The target is a YueH family protein from Bacillaceae, or possibly one domain of it, and the binder is a 115-residue nanobody.

Target sequence: MKIRKNFLEGLEQKVFIYENKKEEFFVIAVPDIQWSYSFTYEEEHMQTKLMQSLKERIAPETAEILSSRILQWTTEM

Starting nanobody: QVQLQESGGGLVQAGGSLRLSCAVSGIIFSSSVMYWYRQAPGKQRELVAIIGTGGLTDYADSAKGRFTISRDNTKNTVYLQMDNLKPEDTAVYYCNAFWASNSYWGQGTQVTVSS

Predicted starting complex, target first:
Amino acid sequence: MKIRKNFLEGLEQKVFIYENKKEEFFVIAVPDIQWSYSFTYEEEHMQTKLMQSLKERIAPETAEILSSRILQWTTEM
Amino acid sequence: QVQLQESGGGLVQAGGSLRLSCAVSGIIFSSSVMYWYRQAPGKQRELVAIIGTGGLTDYADSAKGRFTISRDNTKNTVYLQMDNLKPEDTAVYYCNAFWASNSYWGQGTQVTVSS
């Protein structure tokens, strides 16, 4: 599991990224906004799915940025 | 037909500056999220900077304080101003657009920073 830091609007938000390589899935948690999301390696259109889910918690433009960071961080695992 | 064309790369001494440009056609540019990525030899491609549809920006730690992403929606162009360049910044830099649920990539421009 890796912890990443997101700094938007002057606030630090911790992003927890869990990867299970055996079962091929991720779990992402951002406790500061009471949000979590899980997805498999095979799942498509993840940029859009993460953005739509995040928009329920945070401003739309912030969701654009955070979803992009999350997907990049999953490629770094 | 979507096209992204990077330009502005080249050879520069450490401590120098470059400005990259990426001209975009075939999408509604003002409705796109724009990115700069880079890939050094033998390394994974890494995110450098993001600019959202409303101009909100974010940066990788390695770029923060030295690089500035900007966009001009009247010219359908995204920029990366790179200051205080280091040899570690040597890479192929790629422009990337996310628009209408699709991702589009340019062919890249080489940046080489000599010591």

The site is mostly helical. Target residues E61, E64, I65, S68, R69 and Q72 form a strip of charged and polar side chains around one hydrophobic isoleucine, met mainly by the nanobody's CDR1 and CDR2 loops. CDR3 reaches a second patch at target Q47 and T48.

Nothing here is measured: all structures and effects on binding are computed predictions. Numbering is sequential along each chain, with no antibody scheme. Every mutation is in the binder, and each step starts from the running best.

Problem 1. Y35 in CDR1 hydrogen-bonds to target S68 and rests against it. In your view, is Y35H a gain or a loss for binding?

Solution. A large predicted gain, and Y35H is carried forward. Histidine keeps the hydrogen bond without pressing on S68, and binder F98 now also touches target T48. The smaller ring may let the surfaces settle together more comfortably.

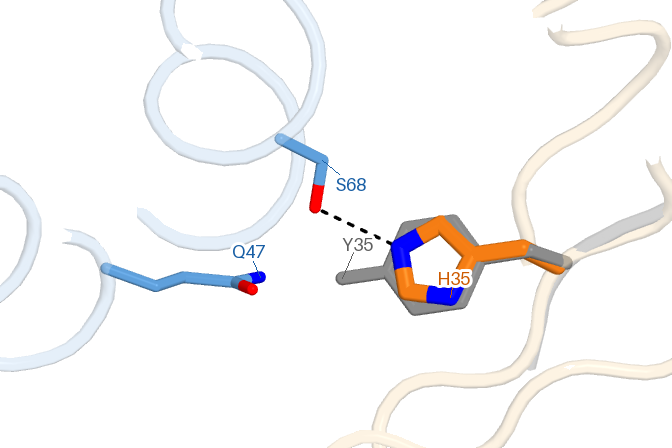
Y35H near target Q47 and S68, with the old side chain gray, the new one orange and target residues blue. Each close-up shows one of several predicted models, with close polar atoms joined by dashes; the description keeps to bonds found in a majority of the models.

Problem 2. Binder I50 lies against target I65 and R69, F98 against target Q47 and T48, and S101 hydrogen-bonds to target H45 and T48. Is combining I50S, F98L and S101T neutral for binding?

Solution. No, it is predicted to be very detrimental, and the running best stands. The variant cannot be placed reliably on the target. Shrinking two hydrophobic side chains may be responsible, but no mutation can be singled out.

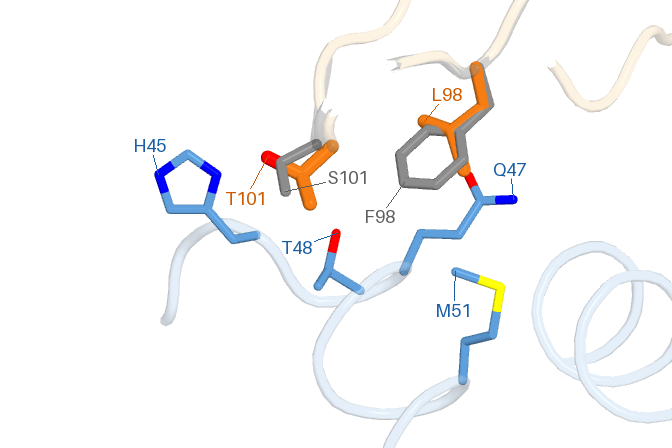
F98L and S101T, laid onto the earlier design's pose, near target H45, Q47, T48 and M51.

Problem 3. I50, in CDR2, spans target I65 and R69. Could its isomer, through I50L, boost affinity?

Solution. No, predicted binding falls sharply, so isoleucine stays. Leucine touches I65 but loses R69. Since the two are equally large and similarly hydrophobic, the position of the side chain's branch probably matters.

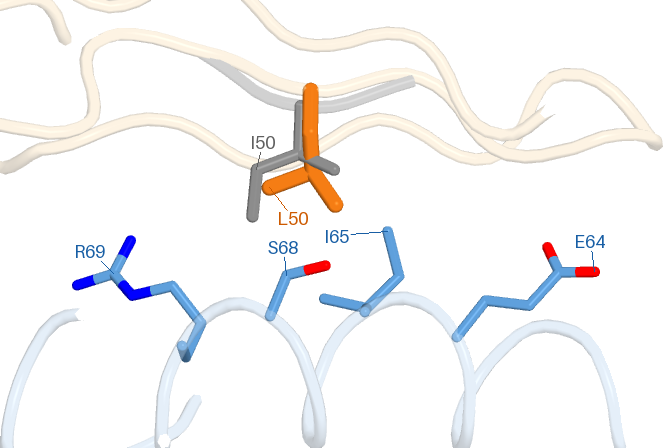
I50L beside target E64, I65, S68 and R69.

Problem 4. I50M puts a flexible, unbranched chain where isoleucine meets target I65 and R69. Would you call it a gain or a loss?

Solution. A predicted loss, though milder than with leucine, and it is dropped. Methionine contacts target I65 and S68 but also misses R69, which again suggests that isoleucine's shape suits this spot.

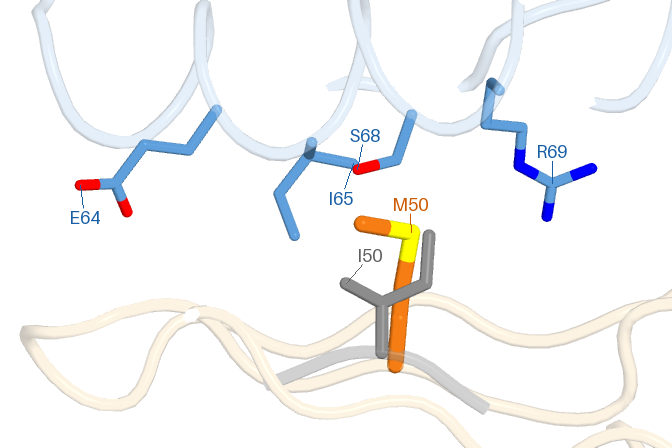
I50M beside target E64, I65, S68 and R69.

Problem 5. The backbone of binder G55 bonds to target E61, while F98 and S101 together cover target H45, Q47 and T48. Are G55M, F98R and S101G jointly a neutral change?

Solution. No, modelled binding is far worse, and none is kept. No dependable complex emerges, so contacts cannot explain the result. In general, trading a phenyl ring for a charge and shifting glycines can disturb both packing and loop shape.

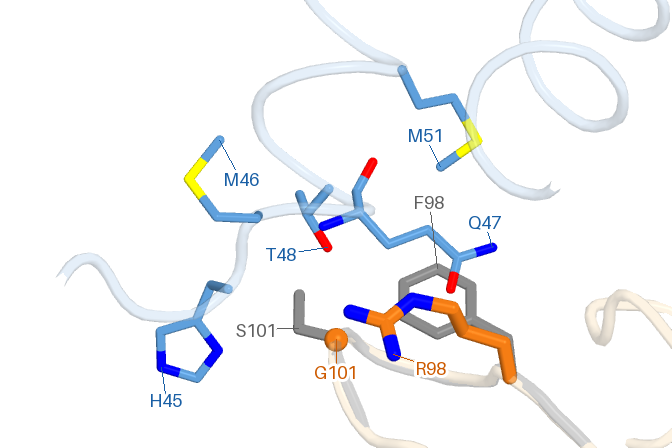
F98R and S101G, laid onto the earlier design's pose, near target H45, M46, Q47, T48 and M51.

Problem 6. The ring of F98 in CDR3 leans on target Q47 and T48. Could F98G strengthen binding?

Solution. No, it is expected to weaken binding greatly, and F98 stays. Glycine makes no lasting target contact, and the hydrogen bonds from binder G55 to target E61 and from binder S101 to target T48 disappear. The ring seems to steady the interface beyond its own patch.

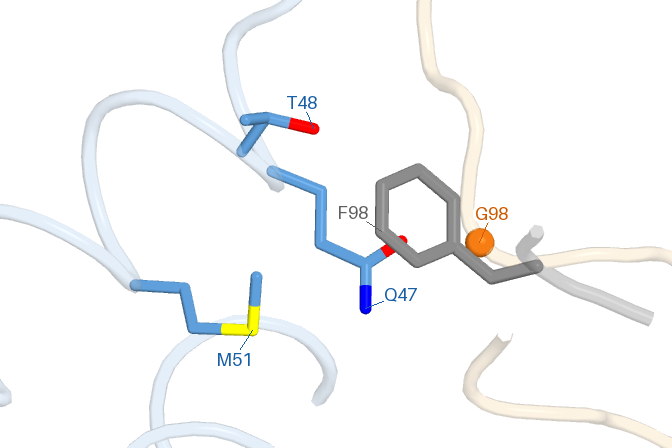
F98G near target Q47, T48 and M51.

Problem 7. Binder H35 bonds to target S68, the G55 backbone bonds to target E61, and F98 touches target Q47 and T48. Do H35N, G55T and F98L add up to a gain or a loss?

Solution. A loss, by prediction, so the running best is unchanged. Both hydrogen bonds survive and binder I50 adds contact with target S68, but L98 reaches only Q47. Reduced CDR3 packing is one possible cause, although this step does not isolate it.

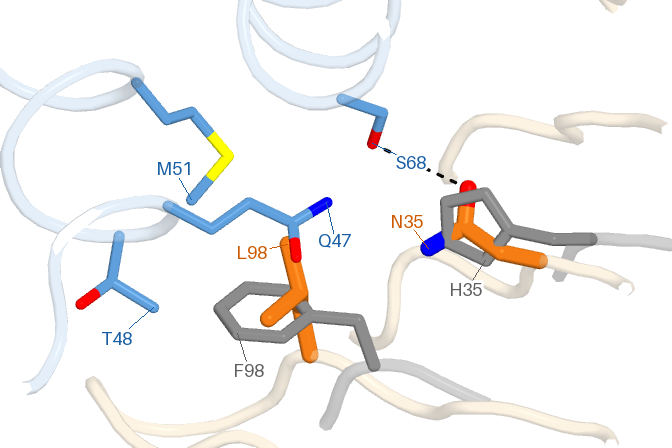
F98L and H35N with target Q47, T48, M51 and S68.

Problem 8. In CDR2, T53 bonds to and touches target E64, the G54 and L56 backbones bond to target E61, and L56 lies against target E61 and I65. Is the set T53Y, G54K and L56R neutral?

Solution. No, it is computed to be highly detrimental and is discarded. The binding geometry becomes uncertain, leaving no contacts to interpret. Adding positive charge near glutamates is apparently not enough to carry this combination.

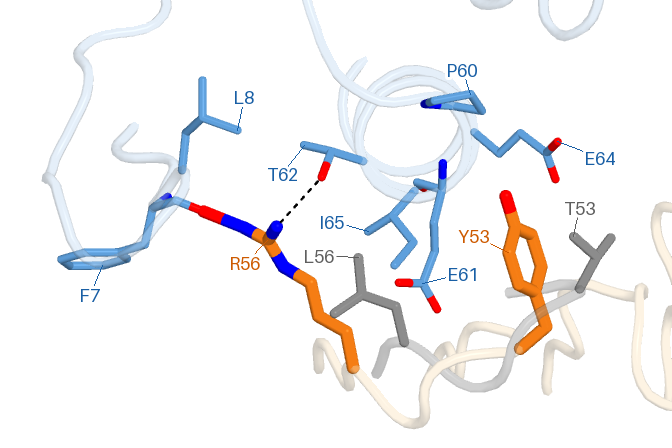
L56R and T53Y with target F7, L8, P60, E61, T62, E64 and I65.

Problem 9. G54 holds target E61 through a backbone hydrogen bond. Could G54K alone boost affinity?

Solution. Yes, predicted binding improves, and G54K joins Y35H in the running best. Lysine keeps the backbone bond and adds packing against E61, whose negative charge probably suits it. The loss in step 8 therefore seems to involve T53Y, L56R or their interplay with the lysine.

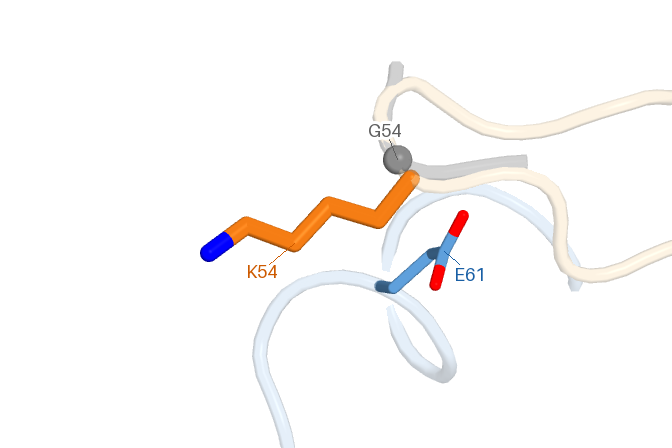
G54K beside target E61.

Problem 10. S101 in CDR3 now both touches and hydrogen-bonds to target T48. Is S101Q neutral as far as binding goes?

Solution. Yes, about neutral in the prediction, and serine is retained. Glutamine still touches T48 but lacks the hydrogen bond, so that bond may be worth little, or the longer chain may compensate.

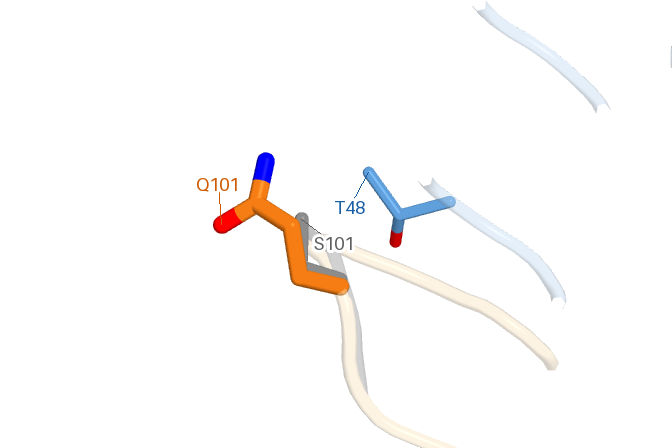
S101Q beside target T48.

Problem 11. Binder I50 sits on target I65 and R69, T53 bonds to target E61 and E64, and K54 engages target E61. Would you judge I50F with T53S and K54Y a gain or a loss?

Solution. A large predicted loss, and it is set aside. The nanobody shifts, with F50 meeting target S68 and R69 but leaving I65. Binder positions 53 to 56 all lose their backbone bonds to E61, and binder D58 parts from I65. The bulky new rings may displace CDR2, though their individual effects are unknown.

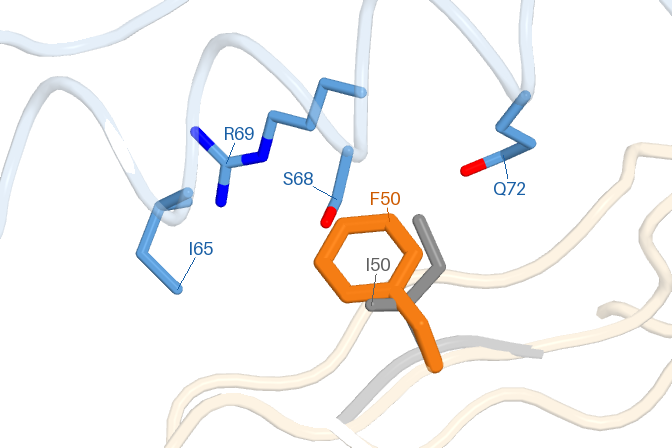
I50F, with the old binder laid onto the new pose, near target I65, S68, R69 and Q72.

Problem 12. I51 in CDR2 only grazes target I65. Could I51L tighten binding?

Solution. No, modelled binding stays level, and I51 remains. Leucine has no persistent target contact, which may explain the tolerance. Binder framework residues Q44, R45 and L47 gain contacts with target T75, Q72 and R69 respectively, without evident benefit.

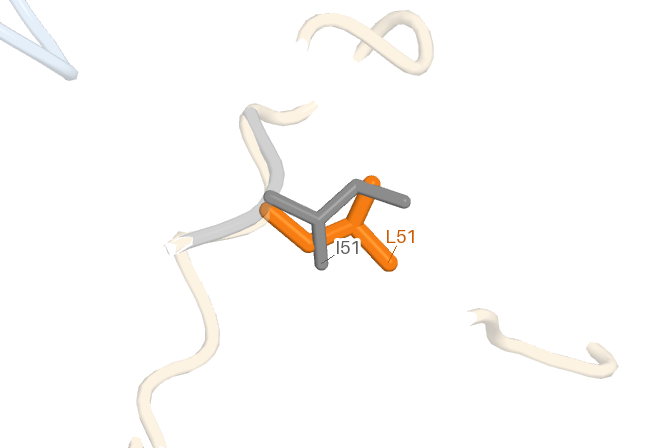
I51L, with no target residue close enough to draw.

Problem 13. K54 rests on target E61 and bonds to it through the backbone. Is K54N a gain or a loss, in your view?

Solution. A predicted loss, so lysine stays. Asparagine still touches E61, but the backbone bonds to it from binder positions 53 to 56 vanish. Lysine's charge and reach may help hold the glutamate against the loop.

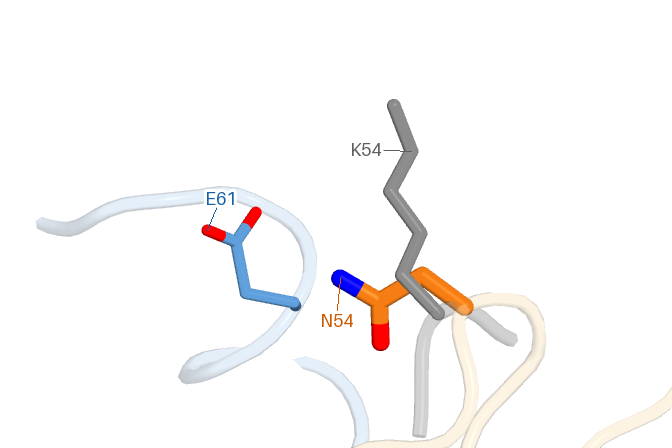
K54N beside target E61.

Problem 14. Binder D58 touches target I65 and forms a salt bridge with target R69, F98 lies on target Q47 and T48, and S101 bonds to that same T48. Is combining D58L, F98W and S101A neutral?

Solution. No, predicted binding is much poorer, and the running best holds. The salt bridge is gone and the nanobody repositions. W98 now lies along target S68, L71, Q72 and T75, the A101 backbone bonds to target Q47, and binder L47 loses target Q72. The missing charge or the larger ring could each contribute to this rearrangement.

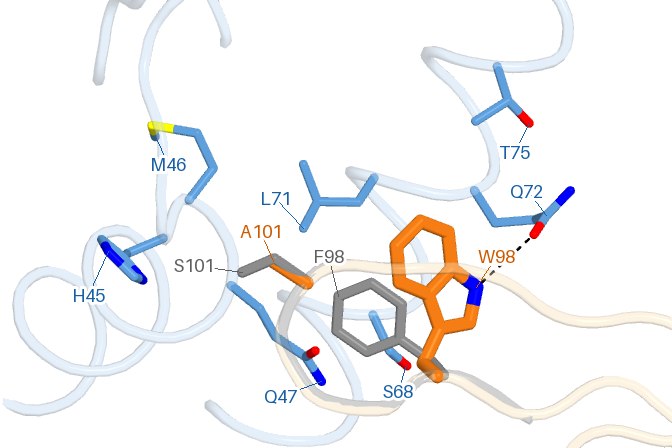
F98W and S101A, with the old binder laid onto the new pose, near target H45, M46, Q47, S68, L71, Q72 and T75.

Problem 15. V33 in CDR1 touches target E64, G52 in CDR2 skims target E61, E64 and I65, and F98 rests on target Q47 and T48. Could V33I, G52A and F98Y together boost affinity?

Solution. Yes, binding is predicted to improve, and all three are carried forward. I33 keeps E64 and reaches target M51, while A52 settles against the residues glycine only skimmed. Y98 contacts Q47 and M51 and hydrogen-bonds to T48, including its backbone. Binder S101 gains target H45, although T53 loses its backbone bond to target E61. These small additions plausibly fill gaps, but the credit belongs to the set.

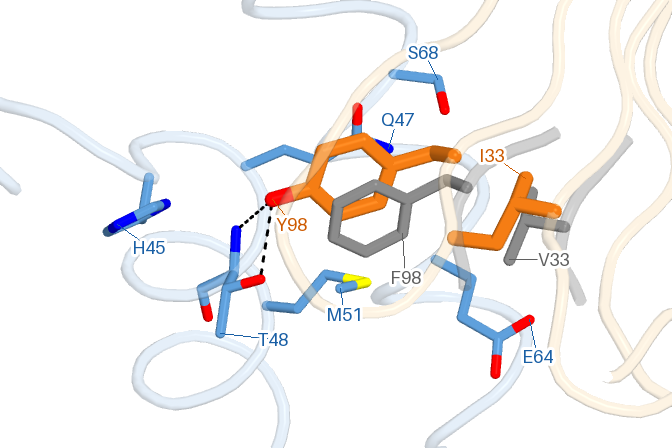
F98Y and V33I with target H45, Q47, T48, M51, E64 and S68.

Problem 16. Binder A52 nestles against target E61, E64 and I65, and the K54 and G55 backbones bond to target E61. Do you expect a gain or a loss from A52G, K54N and G55S?

Solution. The prediction is a loss, and none is adopted. G52 and N54 make only faint contact, S55 makes no stable contact, and binder L56 loses its backbone bond to E61. This echoes K54N alone, though the other mutations may contribute.

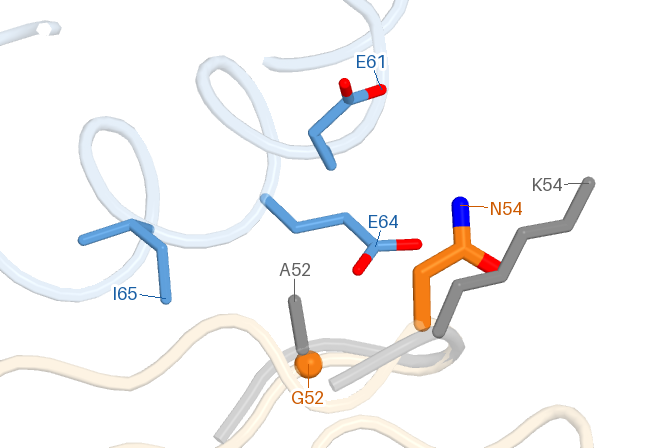
A52G and K54N near target E61, E64 and I65.

Problem 17. Binder I33 touches target M51 and E64, A52 fits against target E61, E64 and I65, and the Y59 backbone bonds to target R69. Is the combination of I33P, A52V and Y59V neutral?

Solution. No, it is predicted to be strongly detrimental and is not kept. There is no trustworthy bound arrangement to inspect. Proline might distort CDR1 or valine crowd position 52, but these are conjectures.

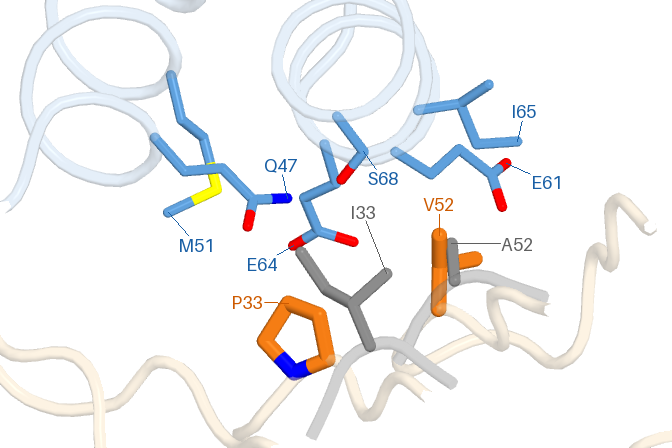
A52V and I33P with target Q47, M51, E61, E64, I65 and S68.

The best design overall comes from step 15 and carries V33I, Y35H, G52A, G54K and F98Y. Its interface is modelled with confidence, and its predicted binding is far better than that of the starting nanobody.

Final sequence: QVQLQESGGGLVQAGGSLRLSCAVSGIIFSSSIMHWYRQAPGKQRELVAIIATKGLTDYADSAKGRFTISRDNTKNTVYLQMDNLKPEDTAVYYCNAYWASNSYWGQGTQVTVSS

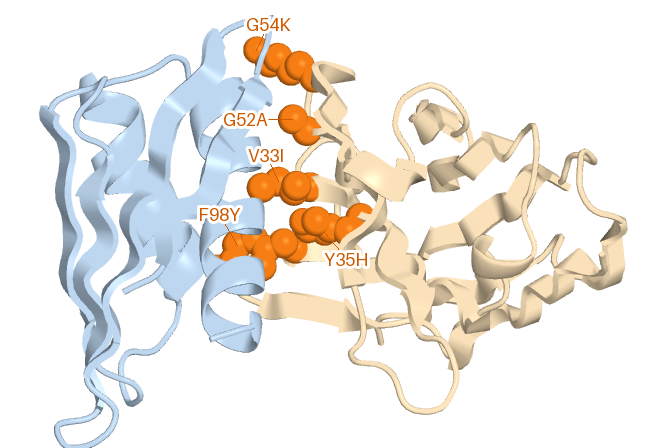
The whole final complex, with the target pale blue, the binder pale orange and side chains that differ from the start as orange spheres.

Against this target, the predictions favor a CDR2 that offers backbone hydrogen bonds to target E61 from positions 54 to 56, with lysine at 54 and T53 bonding to target E64. They favor isoleucine at 50 across target I65 and R69, and a compact hydrogen-bonding histidine at 35 facing target S68. The best design also retains the salt bridge from binder D58 to target R69.

At the second patch, the predictions favor phenylalanine or tyrosine at binder 98 against target Q47 and T48, with tyrosine supported as part of a set with I33 and A52. Binder positions 51 and 101 each tolerate the one substitution tried alone. The mutations to avoid on direct comparison are leucine or methionine at 50, asparagine at 54 and glycine at 98. Large rings in CDR2, removal of the charge at 58, and leucine, arginine or tryptophan at 98 also accompany poorer predicted binding, though they are tried only in combinations.